The target is a DUF3060 domain-containing protein from Mycobacteriaceae, possibly just one domain of it. The site is mostly a surface of β-strands, with a neighbouring stretch of loop. The binder is a 119-residue nanobody, numbered sequentially along its chain rather than by an antibody scheme.

Target: MVTAPAAHAIYGDTHIVGQGIRQTVDCNDATLYVLGSQNIINVVGSCWAITVQGSSNTIIADTVVNDITVYGIDQTVFFHNGEPALIDRGRELGMANRLQRVPA

Starting nanobody: QVQLQESGGGLVQAGGSLRLSCAASGITSSDYIMAWYRQTPGKQRERIAIIAIKGVTFYVDSVKGRFTISRDDAKNTMYLQMNSLIPEDTAVYYCNLVILGRRDVDDFWGRGTQVTVSS

Modelled complex:
Amino acid sequence: MVTAPAAHAIYGDTHIVGQGIRQTVDCNDATLYVLGSQNIINVVGSCWAITVQGSSNTIIADTVVNDITVYGIDQTVFFHNGEPALIDRGRELGMANRLQRVPA
Amino acid sequence: QVQLQESGGGLVQAGGSLRLSCAASGITSSDYIMAWYRQTPGKQRERIAIIAIKGVTFYVDSVKGRFTISRDDAKNTMYLQMNSLIPEDTAVYYCNLVILGRRDVDDFWGRGTQVTVSS
């Protein structure tokens, strides 16, 4: 199986860890990690990648370059630009997630 | 102050239809998304339909094909058309609005409207 490329050593990755967080962040060309539940994160600027773990998180992103990867259930990632690989590890386990491009 | 008001709930026989409305007031931003949630006693609130800024819609599998979300931007009102209702659709339905700010994300909720589907 093709694996993701070796992680880019991009300084300053953003980590959001918690429950019910409501925040706007800038990826600053790095990776956004979201771990938890019921977070709603608005992401401005460009992300190399977005990884979401947990349940019922919602991410609205601008540009994502490499990949969007989700683990868990009821995760929603909307993005406006880029051609990221969309990797939904929950779907293989029958868990509903939504990874989709939407207009800005 | 953003305020959301749901209407259109009630009692309906299985197989019937209802149309829910959610009127929003006090909105000063154009960057928002809206959704319908529902909740039955003892369970967590479930997001069943989403409508994004440009009208792109998403539904959970249990309502896909039966429910239709829409919005009227001139009236700042969102709708949920519910067809082919079944008793499992019985719940309190909540309107949700999420504002995507430069620094913060704020979400707002209506009071909820009861939908009861009798067999």

Every structure and outcome here comes from computation, not from an assay. Each step mutates the incumbent, the best design so far, and is compared with it.

## Step 1: R103->S/D107->Y

Predicted affinity for the R103->S/D107->Y variant drops sharply. In the starting design's CDR3, R103 shares a backbone hydrogen bond with target T24, and D107 forms a salt bridge with target R22. The variant cannot be placed reliably. Serine keeps a backbone but tyrosine has no negative charge, so the salt bridge is the likelier loss.

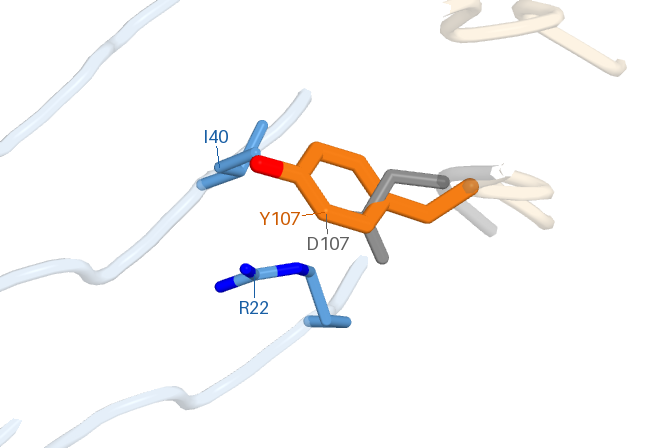
D107->Y laid onto the earlier pose near target R22 and I40, with the old side chain gray, the new one orange and target residues blue. Each close-up shows one of several predicted models, with close polar atoms joined by dashes; the text counts only contacts that most of the models share.

## Step 2: I33->L/A52->P

With I33->L/A52->P, the binder is predicted to bind more tightly. In CDR1, leucine rests against target I60 as isoleucine did. CDR2 position 52 has no lasting contact either way, and binder V56 leaves target P103. These contacts do not explain the gain, though proline may stiffen the loop. Both mutations enter the incumbent.

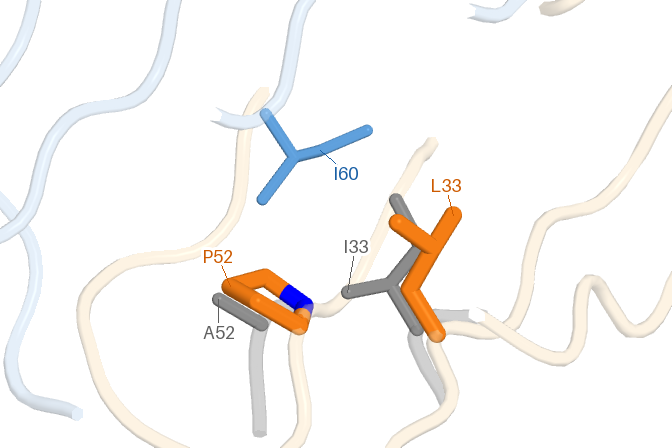
I33->L/A52->P with target I60.

## Step 3: R103->E

Following R103->E, modelled binding is essentially unaltered. Arginine and glutamate both just graze target T24, so charge here appears to matter little. The incumbent keeps R103.

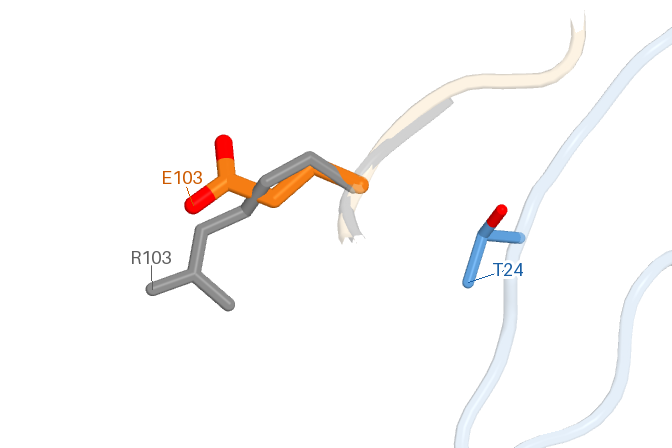
R103->E with target T24.

## Step 4: F58->T/D104->Q

The complex bearing F58->T/D104->Q is predicted to be looser, so the incumbent stays. In CDR2, F58 lies across target F78, R98 and Q100, whereas the shorter threonine reaches only R98. CDR3 position 104 keeps its backbone hydrogen bond to target T24, which points toward lost packing at 58 as the cause.

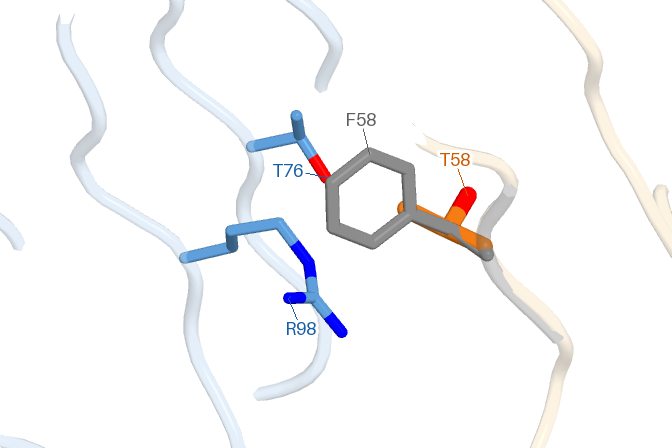
F58->T with target T76 and R98, the old binder laid onto the new pose.

## Step 5: V105->Y

Next comes V105->Y. It is predicted to hurt binding badly and is discarded. This CDR3 valine nestles among target R22, Q23, I40 and N42, and with tyrosine no dependable pose emerges. A space that suits a small branched side chain probably cannot take an aromatic ring.

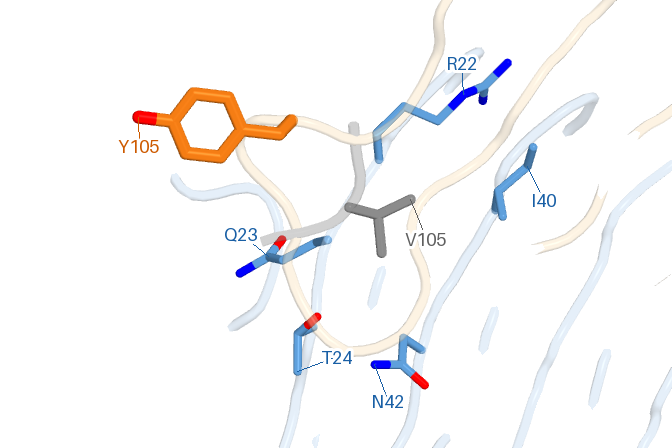
V105->Y laid onto the earlier pose among target R22, Q23, T24, I40 and N42.

## Step 6: I53->N

The modelled complex suggests that I53->N tightens binding. Neither residue at this CDR2 position holds a steady contact, but neighbouring P52 now meets target F78. The effect may be indirect, with the polar asparagine letting the loop settle differently. N53 joins the incumbent.

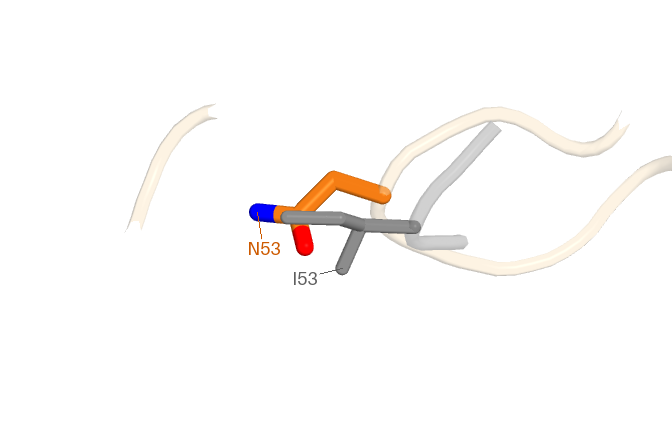
I53->N, with no target residue close enough to draw.

## Step 7: K54->Y/R103->S

Predicted affinity for K54->Y/R103->S falls steeply, and neither mutation is kept. In CDR2, K54 leans on target P103 and A104 and hydrogen-bonds to the A104 backbone, while tyrosine only brushes P103. Binder position 103 still grazes target T24. The more visible change is at 54, but either mutation could be responsible.

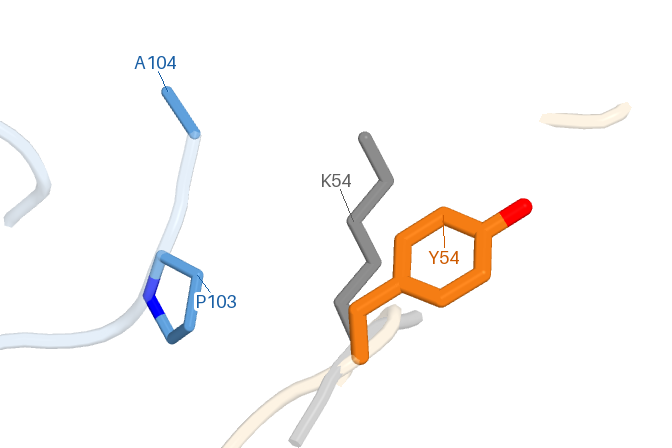
K54->Y with target P103 and A104.

## Step 8: K54->E/R102->K

With K54->E/R102->K, the binder is expected to bind much as before, so the incumbent stands. Glutamate gives up the lysine's contacts, and CDR3 position 102 skims target T24 either way. Meanwhile binder P52 and V56 reach target V102, and N53 hydrogen-bonds to the target P103 backbone. These gains may compensate, so lost K54 contacts alone seem a poor explanation for step 7.

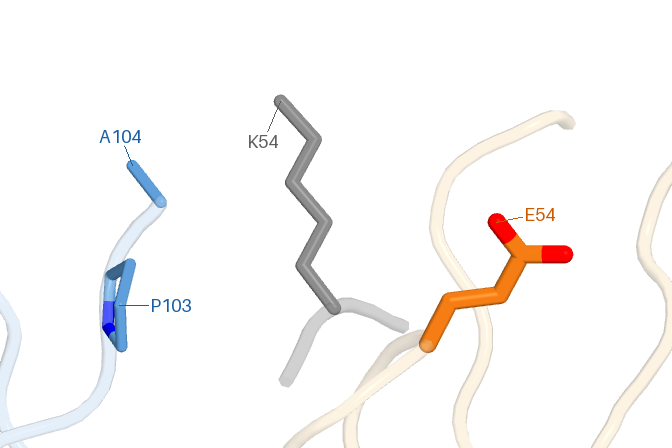
K54->E with target P103 and A104.

## Step 9: F58->S/R103->S

Following F58->S/R103->S, computed binding is reduced, and the pair is dropped. S58 touches target R98 and hydrogen-bonds to Q100, but loses F78. Binder position 103 remains marginal. As with threonine, a small polar side chain seems an inadequate substitute for hydrophobic packing at 58.

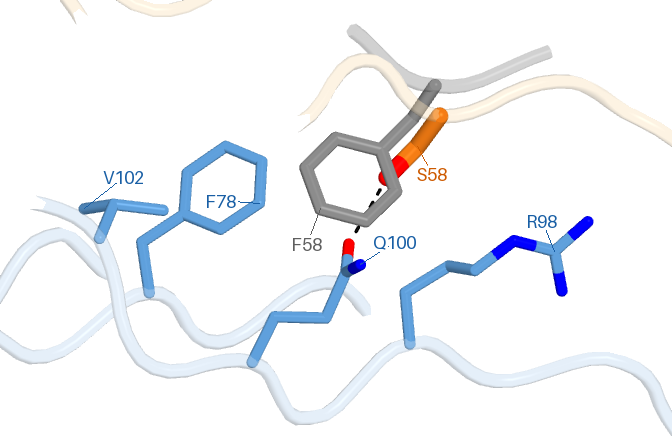
F58->S with target F78, R98, Q100 and V102.

## Step 10: L33->I/F58->L

The complex bearing L33->I/F58->L is predicted to be tighter. Position 33 returns to its original isoleucine, still against target I60. L58 retains target F78, R98 and Q100, so an aromatic ring appears unnecessary. Binder P52 and V56 also gain target V102, and N53 bonds to the target P103 backbone. Those contacts arose in step 8 without benefit, so they are at best a partial explanation. Both mutations are carried forward.

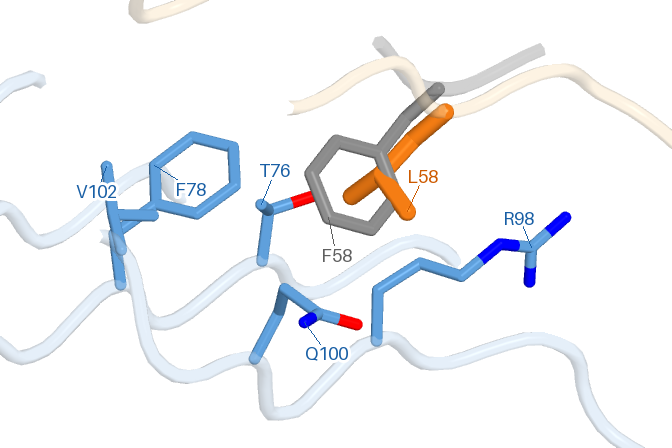
F58->L with target T76, F78, R98, Q100 and V102.

## Step 11: V98->L/D107->T

Consider V98->L/D107->T. It is predicted to hurt binding and is set aside. The pose shifts: binder position 98, in CDR3, moves from target I40 to F78, and T107 meets target F78 and V102 in place of the R22 salt bridge. Backbone hydrogen bonds from binder G101 to target N42 and binder D104 to target T24 vanish, as does the L58 contact with target Q100. Extra bulk or lost charge could have displaced CDR3.

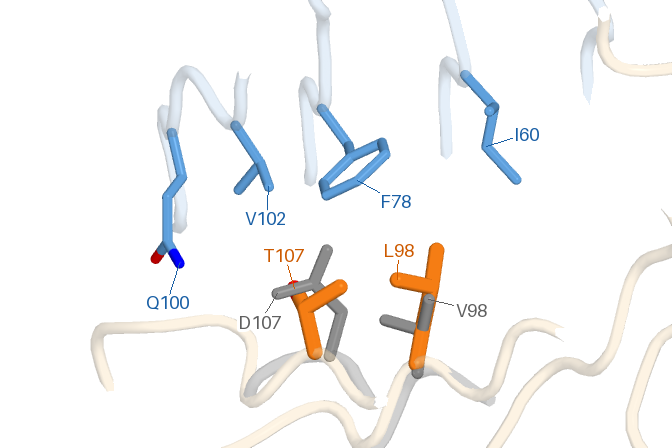
V98->L/D107->T with target I60, F78, Q100 and V102, the old binder laid onto the new pose.

## Step 12: N53->L/D107->F

The model suggests that N53->L/D107->F loosens binding greatly, leaving the incumbent in place. Leucine loses the hydrogen bond to the target P103 backbone, and the binder adopts a different pose, with F107 against target F78, H80 and V102. Every variant lacking D107 has moved or lost its pose, suggesting that the salt bridge positions the binder, although each carries a second mutation.

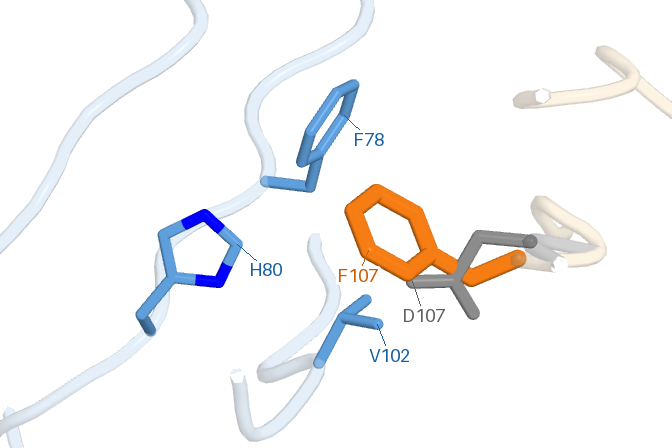
D107->F with target F78, H80 and V102, the old binder laid onto the new pose.

## Step 13: I50->W/G101->L

Predicted affinity for I50->W/G101->L goes down by a wide margin, and both are rejected. In CDR2, I50 touches target F78, and tryptophan adds T58 and T76, while binder V56 loses target V102. L101 keeps glycine's backbone hydrogen bonds to target T24 and N42. More contact need not mean better fit: either larger residue may strain the interface.

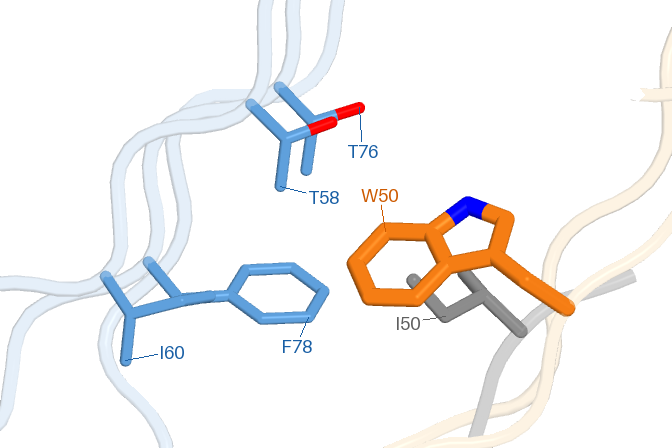
I50->W with target T58, I60, T76 and F78.

## Step 14: P52->V/G101->W

With P52->V/G101->W, the binder is expected to bind far less tightly, so the incumbent remains. Valine still meets target F78 and V102, and W101 keeps the backbone bonds. N53 loses its bond to target P103, which binder K54 and V56 now touch. Such modest changes hardly explain the drop. Glycine may allow a backbone shape that larger residues resist, but it is never replaced alone.

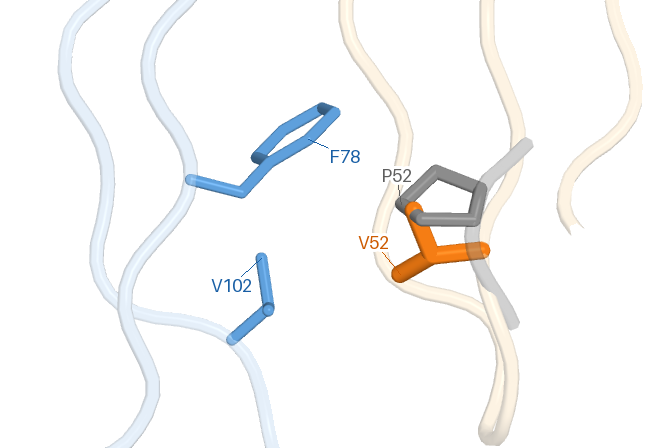
P52->V with target F78 and V102.

## Step 15: V56->F/L58->V

Following V56->F/L58->V, modelled binding is weakened, and neither is retained. F56 adds target P103 to its V102 contact, but the shorter V58 no longer reaches target Q100. Binder R103 gains a backbone bond with target T24, while N53 loses its bond to target P103. The result fits a need for reach at 58, though bulk at 56 may contribute.

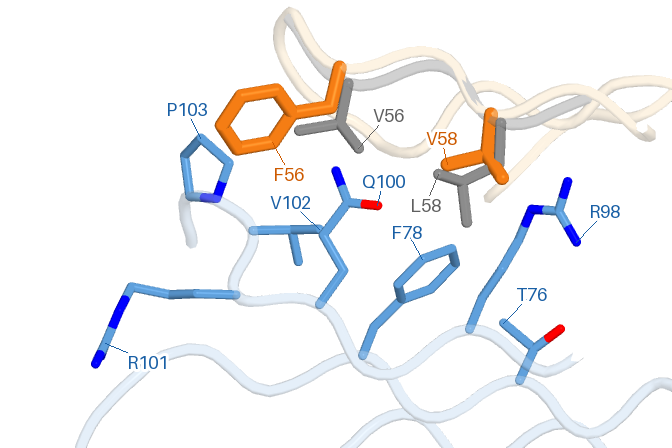
V56->F/L58->V with target T76, F78, R98, Q100, R101, V102 and P103.

## Step 16: P52->L/R103->I

The complex bearing P52->L/R103->I is predicted to be looser, so the incumbent holds. L52 keeps target F78 and V102, and I103 forms a backbone bond with target T24. However, binder I33, N53 and L58 lose target I60, P103 and Q100, respectively. Both proline replacements coincide with losing the N53 bond, hinting that proline shapes CDR2.

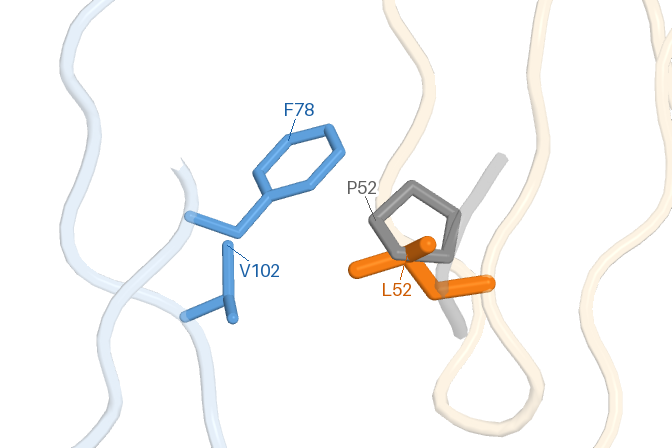
P52->L with target F78 and V102.

## Step 17: L100->S/V105->K

Take L100->S/V105->K. It is predicted to hurt binding severely and is not adopted. In CDR3, L100 rests on target N42 and I60, and V105 sits among target R22, Q23, I40 and N42. The variant has no trustworthy pose. Serine removes hydrophobic surface and lysine would bring a positive charge beside R22, so either could be disruptive.

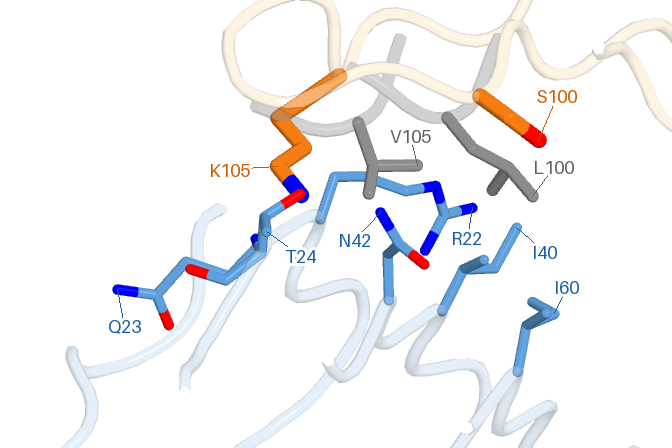
L100->S/V105->K laid onto the earlier pose with target R22, Q23, T24, I40, N42 and I60.

## What the target asks of a binder

The best design comes from step 10 and differs from the start by A52->P/I53->N/F58->L. Its predicted binding is far better, with a confidently modelled interface.

Final nanobody: QVQLQESGGGLVQAGGSLRLSCAASGITSSDYIMAWYRQTPGKQRERIAIIPNKGVTLYVDSVKGRFTISRDDAKNTMYLQMNSLIPEDTAVYYCNLVILGRRDVDDFWGRGTQVTVSS

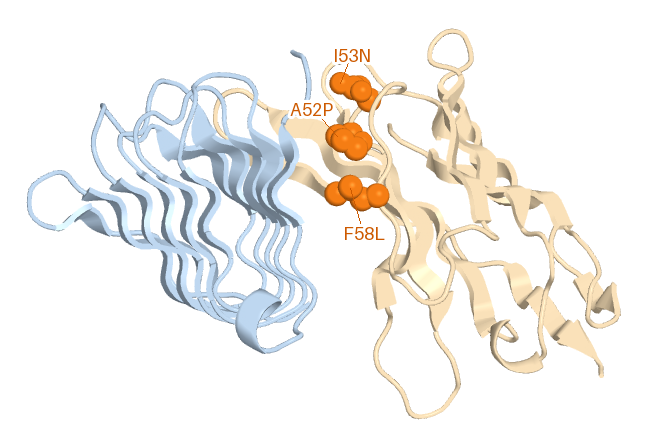
The final complex, target pale blue and binder pale orange, with side chains that differ from the start as orange spheres.

In CDR3, the predictions favor a compact hydrophobic V105 beside target I40 and an acidic D107 paired with target R22. Binder V98 and L100, along with I33 in CDR1, cover target I40 and I60. Binder G101 and D104 hydrogen-bond through their backbones to target T24, and G101 also to N42.

In CDR2, they favor I50, P52 and L58 around target F78, with position 58 hydrophobic and long enough to reach target Q100. Binder P52 and V56 meet target V102, and polar N53 bonds to the target P103 backbone. Framework R47, never varied, hydrogen-bonds to target T58 and T76.

Binder position 103 appears to tolerate charge reversal. The predictions argue against a bulky residue at 105 and, less certainly because those mutations come in pairs, against removing the charge at 107, shortening 58, replacing P52, or enlarging 50 or 101.